Designing a minibinder against a Eubacteriales polyketide cyclase/dehydrase

An arginine in a loop, beside a patch of hydrophobic side chains, is the landmark of this binding site. The target is a polyketide cyclase/dehydrase and lipid transport protein from Eubacteriales, possibly a single domain of it, and the binder is 65 residues long. Every structure and change in binding described here is a computed prediction, not a measurement.

Target sequence: MAYICTSTSIFRLRSKPQTVWDVVTDNTRTSWRSDLDKVICDDDNHWKEITSGGYCTNFTLLEKIPFKRYTFVLQNARMLGRWTGIFRPLSDGGTEATFVEEVEFGSLIFYLICRLSRYLKRMQHRYIADLKRALKEEDATPVLAP

Starting binder: MEDEVREILSGVMSDEEFESFLENGSKEEYVDFLMDAFYFGGPTSNLSDEQVEKIFRFFMKKAEQ

Computed backbone of the complex, before any changes:
């Protein structure tokens, strides 16, 4: 039996979809991320994120529809996840972003720790905060889904 | 229980690092230590579920002090 933890955030940005998209999808400029040391691009569809201590997560692109939808799988020795970003233009010129992350646990204990600590939601909030900082929109409050 | 957790973690941190983590860590930092290894990969990613549970219970008890 697989244990799946999901986190979804829907929030508004003042930046237009192309601008948001360019920040999120540019694997060559990742210094805005507070959670990693660097990114190594193997090719257009495969990259690695490296954290402190040299630990690596492998990323595989699934879907990239410019300015609209970005989906990839992330995996390491113990984790398999899927991340989806949906970007929708707003009438005022801004963007409504929807970020969904699903992580599959083979272990009940990690699933329970993740659920009870709201770990995925907290990591998603960290990502969104970093993104807002990169866009110079730090005062916007994220919309959180339960 | 501390000695058991120290032994489990001896392969991933020094005694000095362990003492510092106990003295200075918060509940959230203890949780993140375990979950970061799972989510980002890391030194504790090779521990058994039983070992992770023991470490988690110890850290939560420590954080309550």
């Amino acid at each position: 039996m697989a244990y799946i933890c999901t986190s979804t955030s829907i929030f508004r940005l003042r930046s237009k979809p192309q601008t948001v998209w360019d920040v999120v999808t540019d694997n060559t400029r990742t210094s805005w991320r507070s959670d990693l040391d660097k990114v190594i691009c193997d090719d257009d569809n495969h990259w690695k994120e490296i954290t402190s201590g040299g630990y690596c997560t492998n990323f595989t692109l699934l879907e990239k529809i410019p300015f609209k939808r970005y989906t990839f799988v992330l995996q390491n020795a113990r984790m398999l996840g899927r991340w989806t970003g949906i970007f929708r233009p707003l009438s005022d010129g801004g963007t409504e972003a929807t970020f969904v992350e699903e992580v599959e646990f083979g272990s009940l204990i990690f699933y329970l720790i993740c659920r009870l600590s709201r770990y995925l939601k907290r990591m998603q909030h960290r990502y969104i905060a970093d993104l807002k900082r990169a866009l110079k929109e730090e005062d916007a409050t994220p919309v959180l889904a339960p | 229980m501390e000695d058991e957790v120290r032994e489990i973690l001896s392969g991933v941190m020094s005694d000095e690092e362990f003492e510092s983590f106990l003295e200075n860590g918060s509940k959230e930092e203890y949780v993140d230590f375990l979950m970061d290894a799972f989510y980002f990969g890391g030194p504790t990613s090779n521990l058994s579920d039983e070992q992770v549970e023991k470490i988690f219970r110890f850290f939560m008890k420590k954080a309550e002090q």

In the starting model, the binder's third helix lays Met35, Phe38, Tyr39 and Phe40 against the target, while Glu28 and Asp32 form salt bridges with the target's Arg122. The following loop runs past the landmark Arg78, and the fourth helix covers the target's Ile109, Phe110 and Ile113. All mutations are in the binder, and each variant is made from and compared with the template, the best design so far.

1. M35W/F56D is predicted to be a far worse binder. In the template, Met35 lies among the target's Phe105, Phe110, Ile113, Cys114 and Tyr119, and the binder's Phe56 rests against Ile113. The variant cannot be placed reliably on the target. A rigid tryptophan may not fit where a flexible methionine does, and aspartate brings a charge to a hydrophobic surface, but either mutation could be responsible. The starting design remains the template.

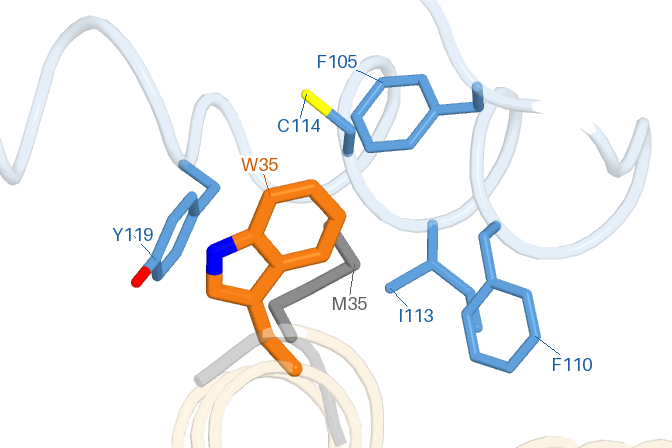
M35W among the target's Phe105, Phe110, Ile113, Cys114 and Tyr119, with the old side chain in gray, the new one in orange and target residues in blue. In every panel, a dashed line is a polar contact in that particular model; the text goes by what most predictions agree on, which may be fewer bonds.

2. Introduced into this binder, L47K/V52L/F56M is a predicted setback for binding. Lys47 keeps the hydrogen bond that leucine made with the target's Arg78, since it involves the backbone. Leu52 still touches the target's Phe110 but trades Ile109 for Arg78, while Met56 reaches both Ile109 and Ile113. Elsewhere, the binder's Met35 loses Phe110 and its Asp49 loses a hydrogen bond to the target's Ser107. The reshuffled hydrophobic face may fit less well, or the lysine may be unwelcome near an arginine. None of the mutations is kept.

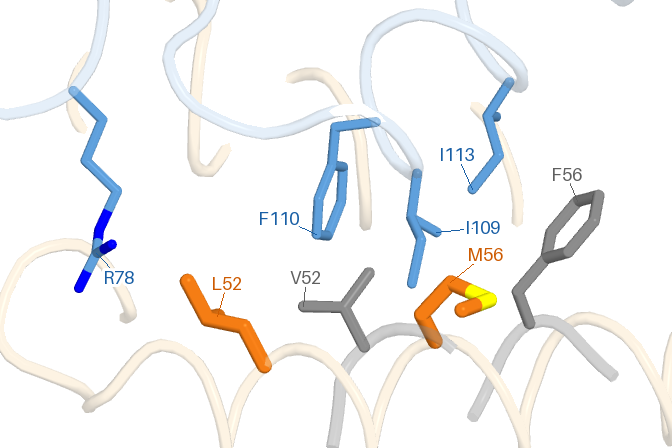
V52L and F56M beside the target's Arg78, Ile109, Phe110 and Ile113.

3. In the F38A variant, the modelled interaction with the target is strengthened. Phe38, in the third helix, touched the target's Arg78, Met79, Phe105 and Phe110 and made a backbone hydrogen bond with Asn76. Alanine preserves all of this except the contact with Met79. The binder's Tyr39 now reaches the target's Met123, although Asp49 lets go of Ser107 and Ile109. That a methyl group does so much of the ring's work suggests a tight space, into which the helix settles better with a small side chain. F38A enters the template.

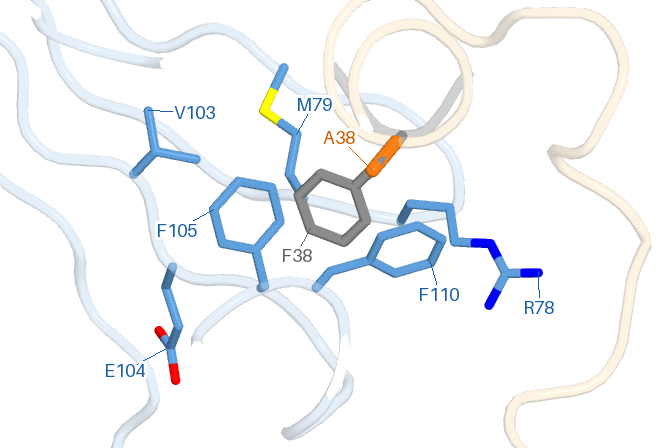
F38A and the target's Arg78, Met79, Val103, Glu104, Phe105 and Phe110.

4. When F40H is introduced into the template, predicted binding declines. Phe40, at the end of the third helix, lies against the target's Asp35, Thr51 and Met123. Histidine retains only Thr51 of these and adds a backbone hydrogen bond with Thr57, while the binder's Ala38 and Tyr39 lose Phe105 and Met123, respectively. The smaller, more polar ring probably covers this surface less well than phenylalanine, which stays.

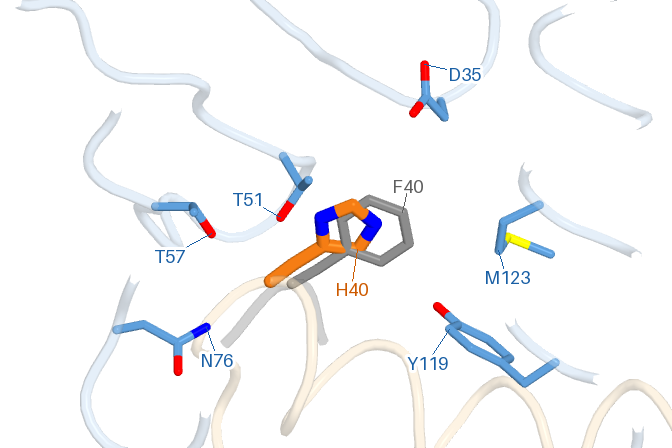
F40H near the target's Asp35, Thr51, Thr57, Asn76, Tyr119 and Met123.

5. E28D/F40H probably leaves the binder holding the target less tightly, according to the prediction. His40 makes the same contacts as before. Glu28 lay along the target's Arg122 and formed a salt bridge with it, whereas Asp28, with the same charge but one methylene fewer, finds no lasting partner. Reach appears to matter for this salt bridge, but F40H is unfavorable by itself, so the cost of E28D is uncertain. The template is unchanged.

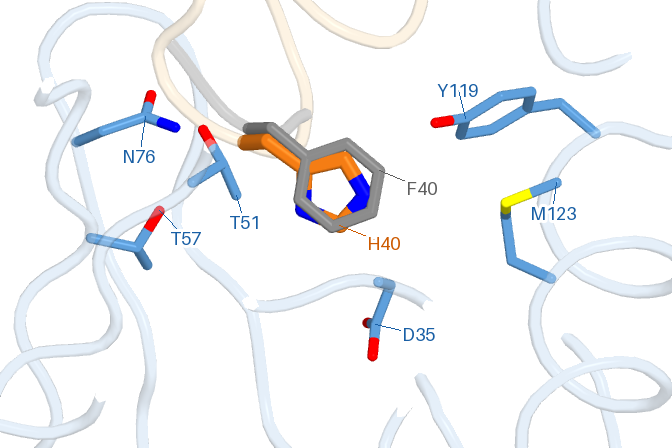
F40H in the double variant, with the target's Asp35, Thr51, Thr57, Asn76, Tyr119 and Met123.

6. E28K/A38S/F56M is expected to bind far more weakly. No dependable model of the complex emerges, so only the old contacts can guide an explanation. Lys28 would face the target's Arg122 with a like charge, Ser38 would put a hydroxyl against Phe105 and Phe110, and Met56 removes the ring that covered Ile113. Any of these could contribute, and all are discarded.

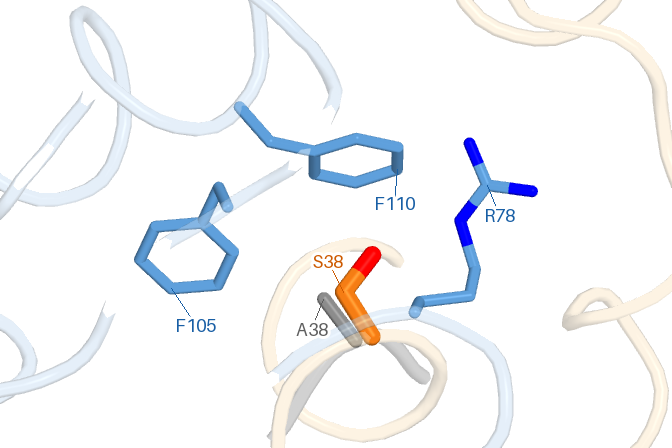
A38S beside the target's Arg78, Phe105 and Phe110.

7. Placed in the template, S45V/D49H is a setback for computed binding. In the binder's loop, Val45 preserves serine's backbone hydrogen bond with the target's Arg78. At the start of the fourth helix, His49 gives up aspartate's salt bridge with that arginine and instead leans against the target's Ser107. The binder's Met35 also loses Phe110. The missing charge pair is a plausible cause, though valine's share is unknown, and neither mutation is retained.

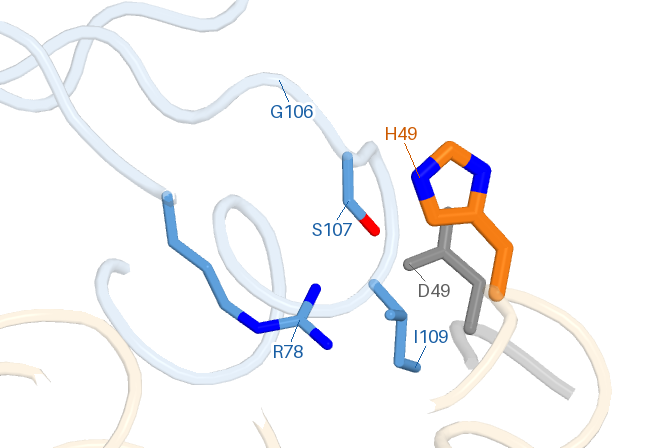
D49H with the target's Arg78, Gly106, Ser107 and Ile109.

8. In the F40R/D49Q variant, the interaction is predicted to weaken. Arg40 gains a salt bridge with the target's Asp35 and a backbone hydrogen bond with Thr57, but it loses Met123 and comes close to the target's positively charged Arg33. Gln49 forfeits the salt bridge with Arg78 and only grazes Ser107. The new ion pair does not appear to repay these losses, a reminder to weigh every charge near a mutation. The variant is set aside.

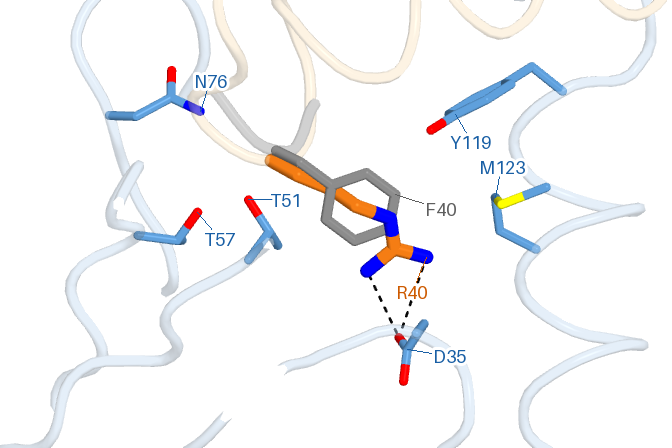
F40R among the target's Asp35, Thr51, Thr57, Asn76, Tyr119 and Met123.

9. When M35L/A38I/S45A is introduced, modelled binding falls steeply. Leu35 still meets the target's Ile113, Cys114 and Tyr119 but no longer reaches Phe105 or Phe110. Ile38 touches both phenylalanines and loses Arg78, while Ala45 keeps the loop's backbone hydrogen bond with that arginine. Leucine may be too short to span methionine's pocket, and branched isoleucine may crowd a space that suits alanine. Their effects cannot be separated, and the template stands.

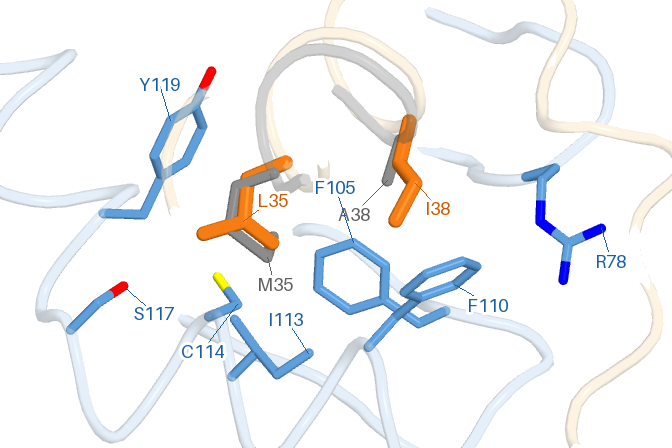
M35L and A38I against the target's Arg78, Phe105, Phe110, Ile113, Cys114, Ser117 and Tyr119.

10. S45Y/F56Y is predicted to leave the binder gripping the target more tightly. Tyr45 maintains the backbone hydrogen bond with the target's Arg78, and Tyr56 sits on Ile113 as phenylalanine did. The binder's Asp49 regains its hydrogen bond with the target's Ser107, but this also happens in variants that fare worse. The contacts therefore do not explain the gain or show which tyrosine provides it. Both join F38A in the template.

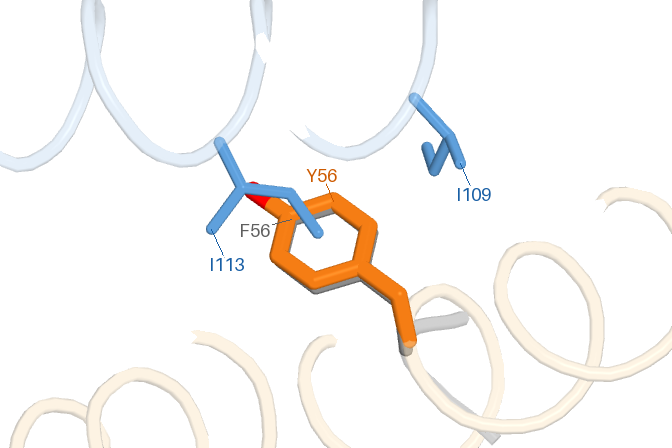
F56Y next to the target's Ile109 and Ile113.

11. D49Y/E53Q is, by prediction, a worse binder. In the present template, Asp49 hydrogen-bonds to the target's Ser107 and touches Ile109. Tyr49 replaces these interactions with packing against Gly106, Ser107 and Phe110, while Gln53 stays on Ile109 as glutamate did. The variant loses a hydrogen bond and removes negative charge from the neighborhood of the target's Arg78, which may outweigh the ring's new contacts. It is not carried forward.

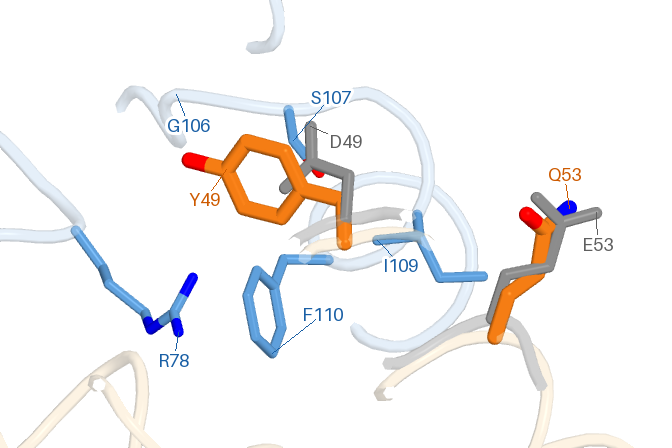
D49Y and E53Q near the target's Arg78, Gly106, Ser107, Ile109 and Phe110.

12. Introduced on its own, Y39L is a setback for predicted binding. Tyr39 extends from the third helix to the target's Tyr119 and Leu120, hydrogen-bonds to Glu101 and makes a backbone hydrogen bond with Asn76. Leucine keeps Tyr119, meets Met79, Val103 and Phe105, and shifts the backbone bond to Thr57, but it loses Glu101 and Leu120. The binder's neighboring Phe40 also slips off the target's Asp35 and Met123. This pocket seems to need tyrosine's length and polar tip, so Tyr39 remains.

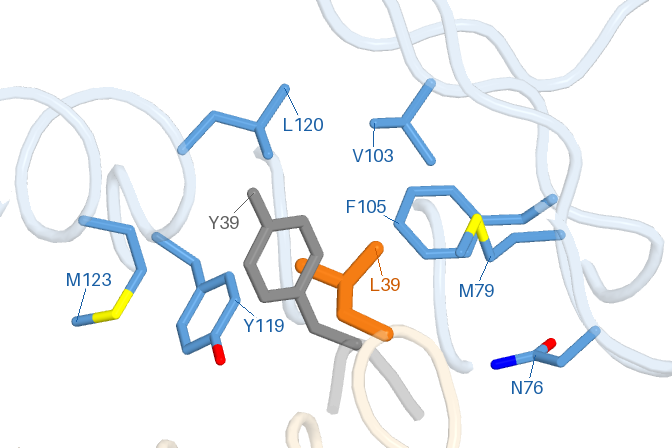
Y39L among the target's Asn76, Met79, Val103, Phe105, Tyr119, Leu120 and Met123.

13. In the A37S/V52I/E53A variant, the computed interaction grows stronger. Position 37 has no persistent contact with the target as either alanine or serine. Ile52 keeps valine's partners, the target's Ile109 and Phe110, and Ala53 still touches Ile109. Elsewhere, the binder's Tyr39 gains Val103 and its Val31 loses Ser117. Isoleucine may add bulk without the shift seen with Leu52, and alanine may suit a hydrophobic neighbor better than glutamate does, but no single mutation can be credited. All three enter the template.

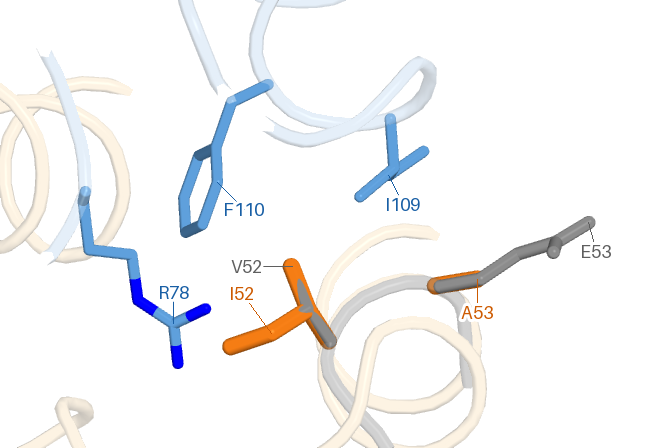
V52I and E53A beside the target's Arg78, Ile109 and Phe110.

14. When M35W/A53I is introduced into the template, predicted binding drops sharply. The variant has no trustworthy placement on the target. Ile53 adds bulk next to the target's Ile109, and Trp35 must again occupy the pocket between Phe105, Phe110, Ile113, Cys114 and Tyr119. Both variants containing Trp35 behave this way, which points to crowding, although it is never tested alone. Met35 and Ala53 stay.

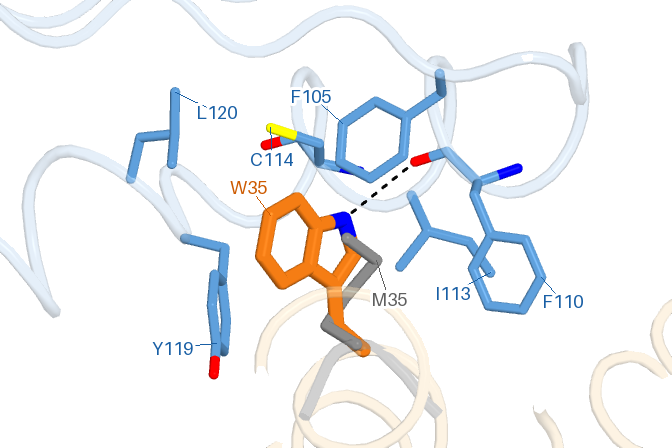
M35W with the target's Phe105, Phe110, Ile113, Cys114, Tyr119 and Leu120.

15. D32N/A38D/D49F is expected to leave the binder holding the target far less tightly. The bound position is again too uncertain for new contacts to be read. Asn32 lacks the charge for the salt bridge with the target's Arg122, and Phe49 cannot supply the side-chain hydrogen bond to Ser107. Asp38 would press a carboxylate against Phe105 and Phe110, where shedding its water is probably costly despite the nearby Arg78. The blame cannot be divided, and the template is retained.

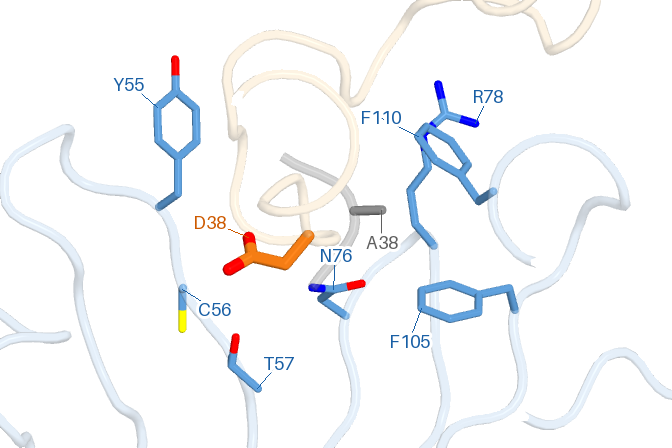
A38D, with the variant laid onto the template's pose, near the target's Tyr55, Cys56, Thr57, Asn76, Arg78, Phe105 and Phe110.

16. D36N is predicted to be a roughly neutral change. Asn36, in the third helix, hydrogen-bonds to the target's Tyr119 just as aspartate did, and the only contact lost is between the binder's Tyr39 and the target's Val103. The position apparently needs a hydrogen-bonding group more than a charge. With no clear gain, the template keeps Asp36.

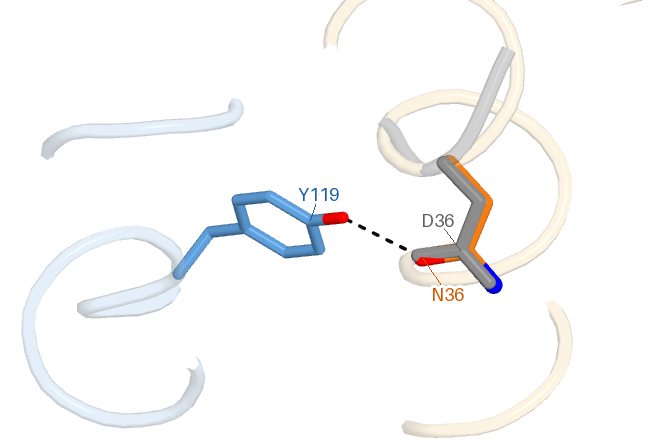
D36N beside the target's Tyr119.

The best design is the template established by variant 13, carrying A37S/F38A/S45Y/V52I/E53A/F56Y. It is predicted to bind far better than the starting design, and its interface is modelled with confidence. In this model the binder's Tyr45 lies against the target's Ala77 and Arg78, while Thr44 and Leu47 make backbone hydrogen bonds with that arginine.

Final binder: MEDEVREILSGVMSDEEFESFLENGSKEEYVDFLMDSAYFGGPTYNLSDEQIAKIYRFFMKKAEQ

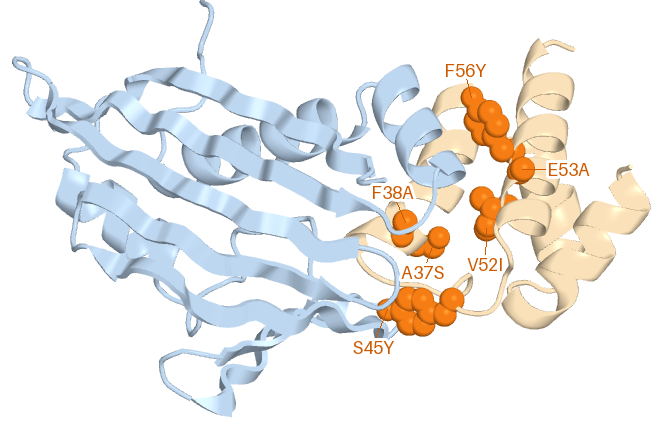
The whole final complex, with the target in pale blue, the binder in pale orange and the side chains that differ from the start as orange spheres.

For this target, the predictions favor a closely fitted third helix. The clearest preferences, each from a single mutation, are alanine over phenylalanine at binder position 38, tyrosine over leucine at 39, where it reaches the target's Glu101, and phenylalanine over histidine at 40, against Met123. Position 36 accepts either aspartate or asparagine as a partner for the target's Tyr119.

Combined mutations give more tentative guidance. The predictions favor a long, flexible methionine at binder position 35, Glu28 and Asp32 opposite the target's Arg122, and aspartate at 49 near Ser107 and Arg78. They also favor Tyr45 in the loop beside Arg78, and Ile52, Ala53 and Tyr56 over the target's Ile109, Phe110 and Ile113. The choices to avoid are tryptophan or leucine at 35, bulky or polar residues at 38, charge against the hydrophobic patch, and positive side chains near the target's arginines.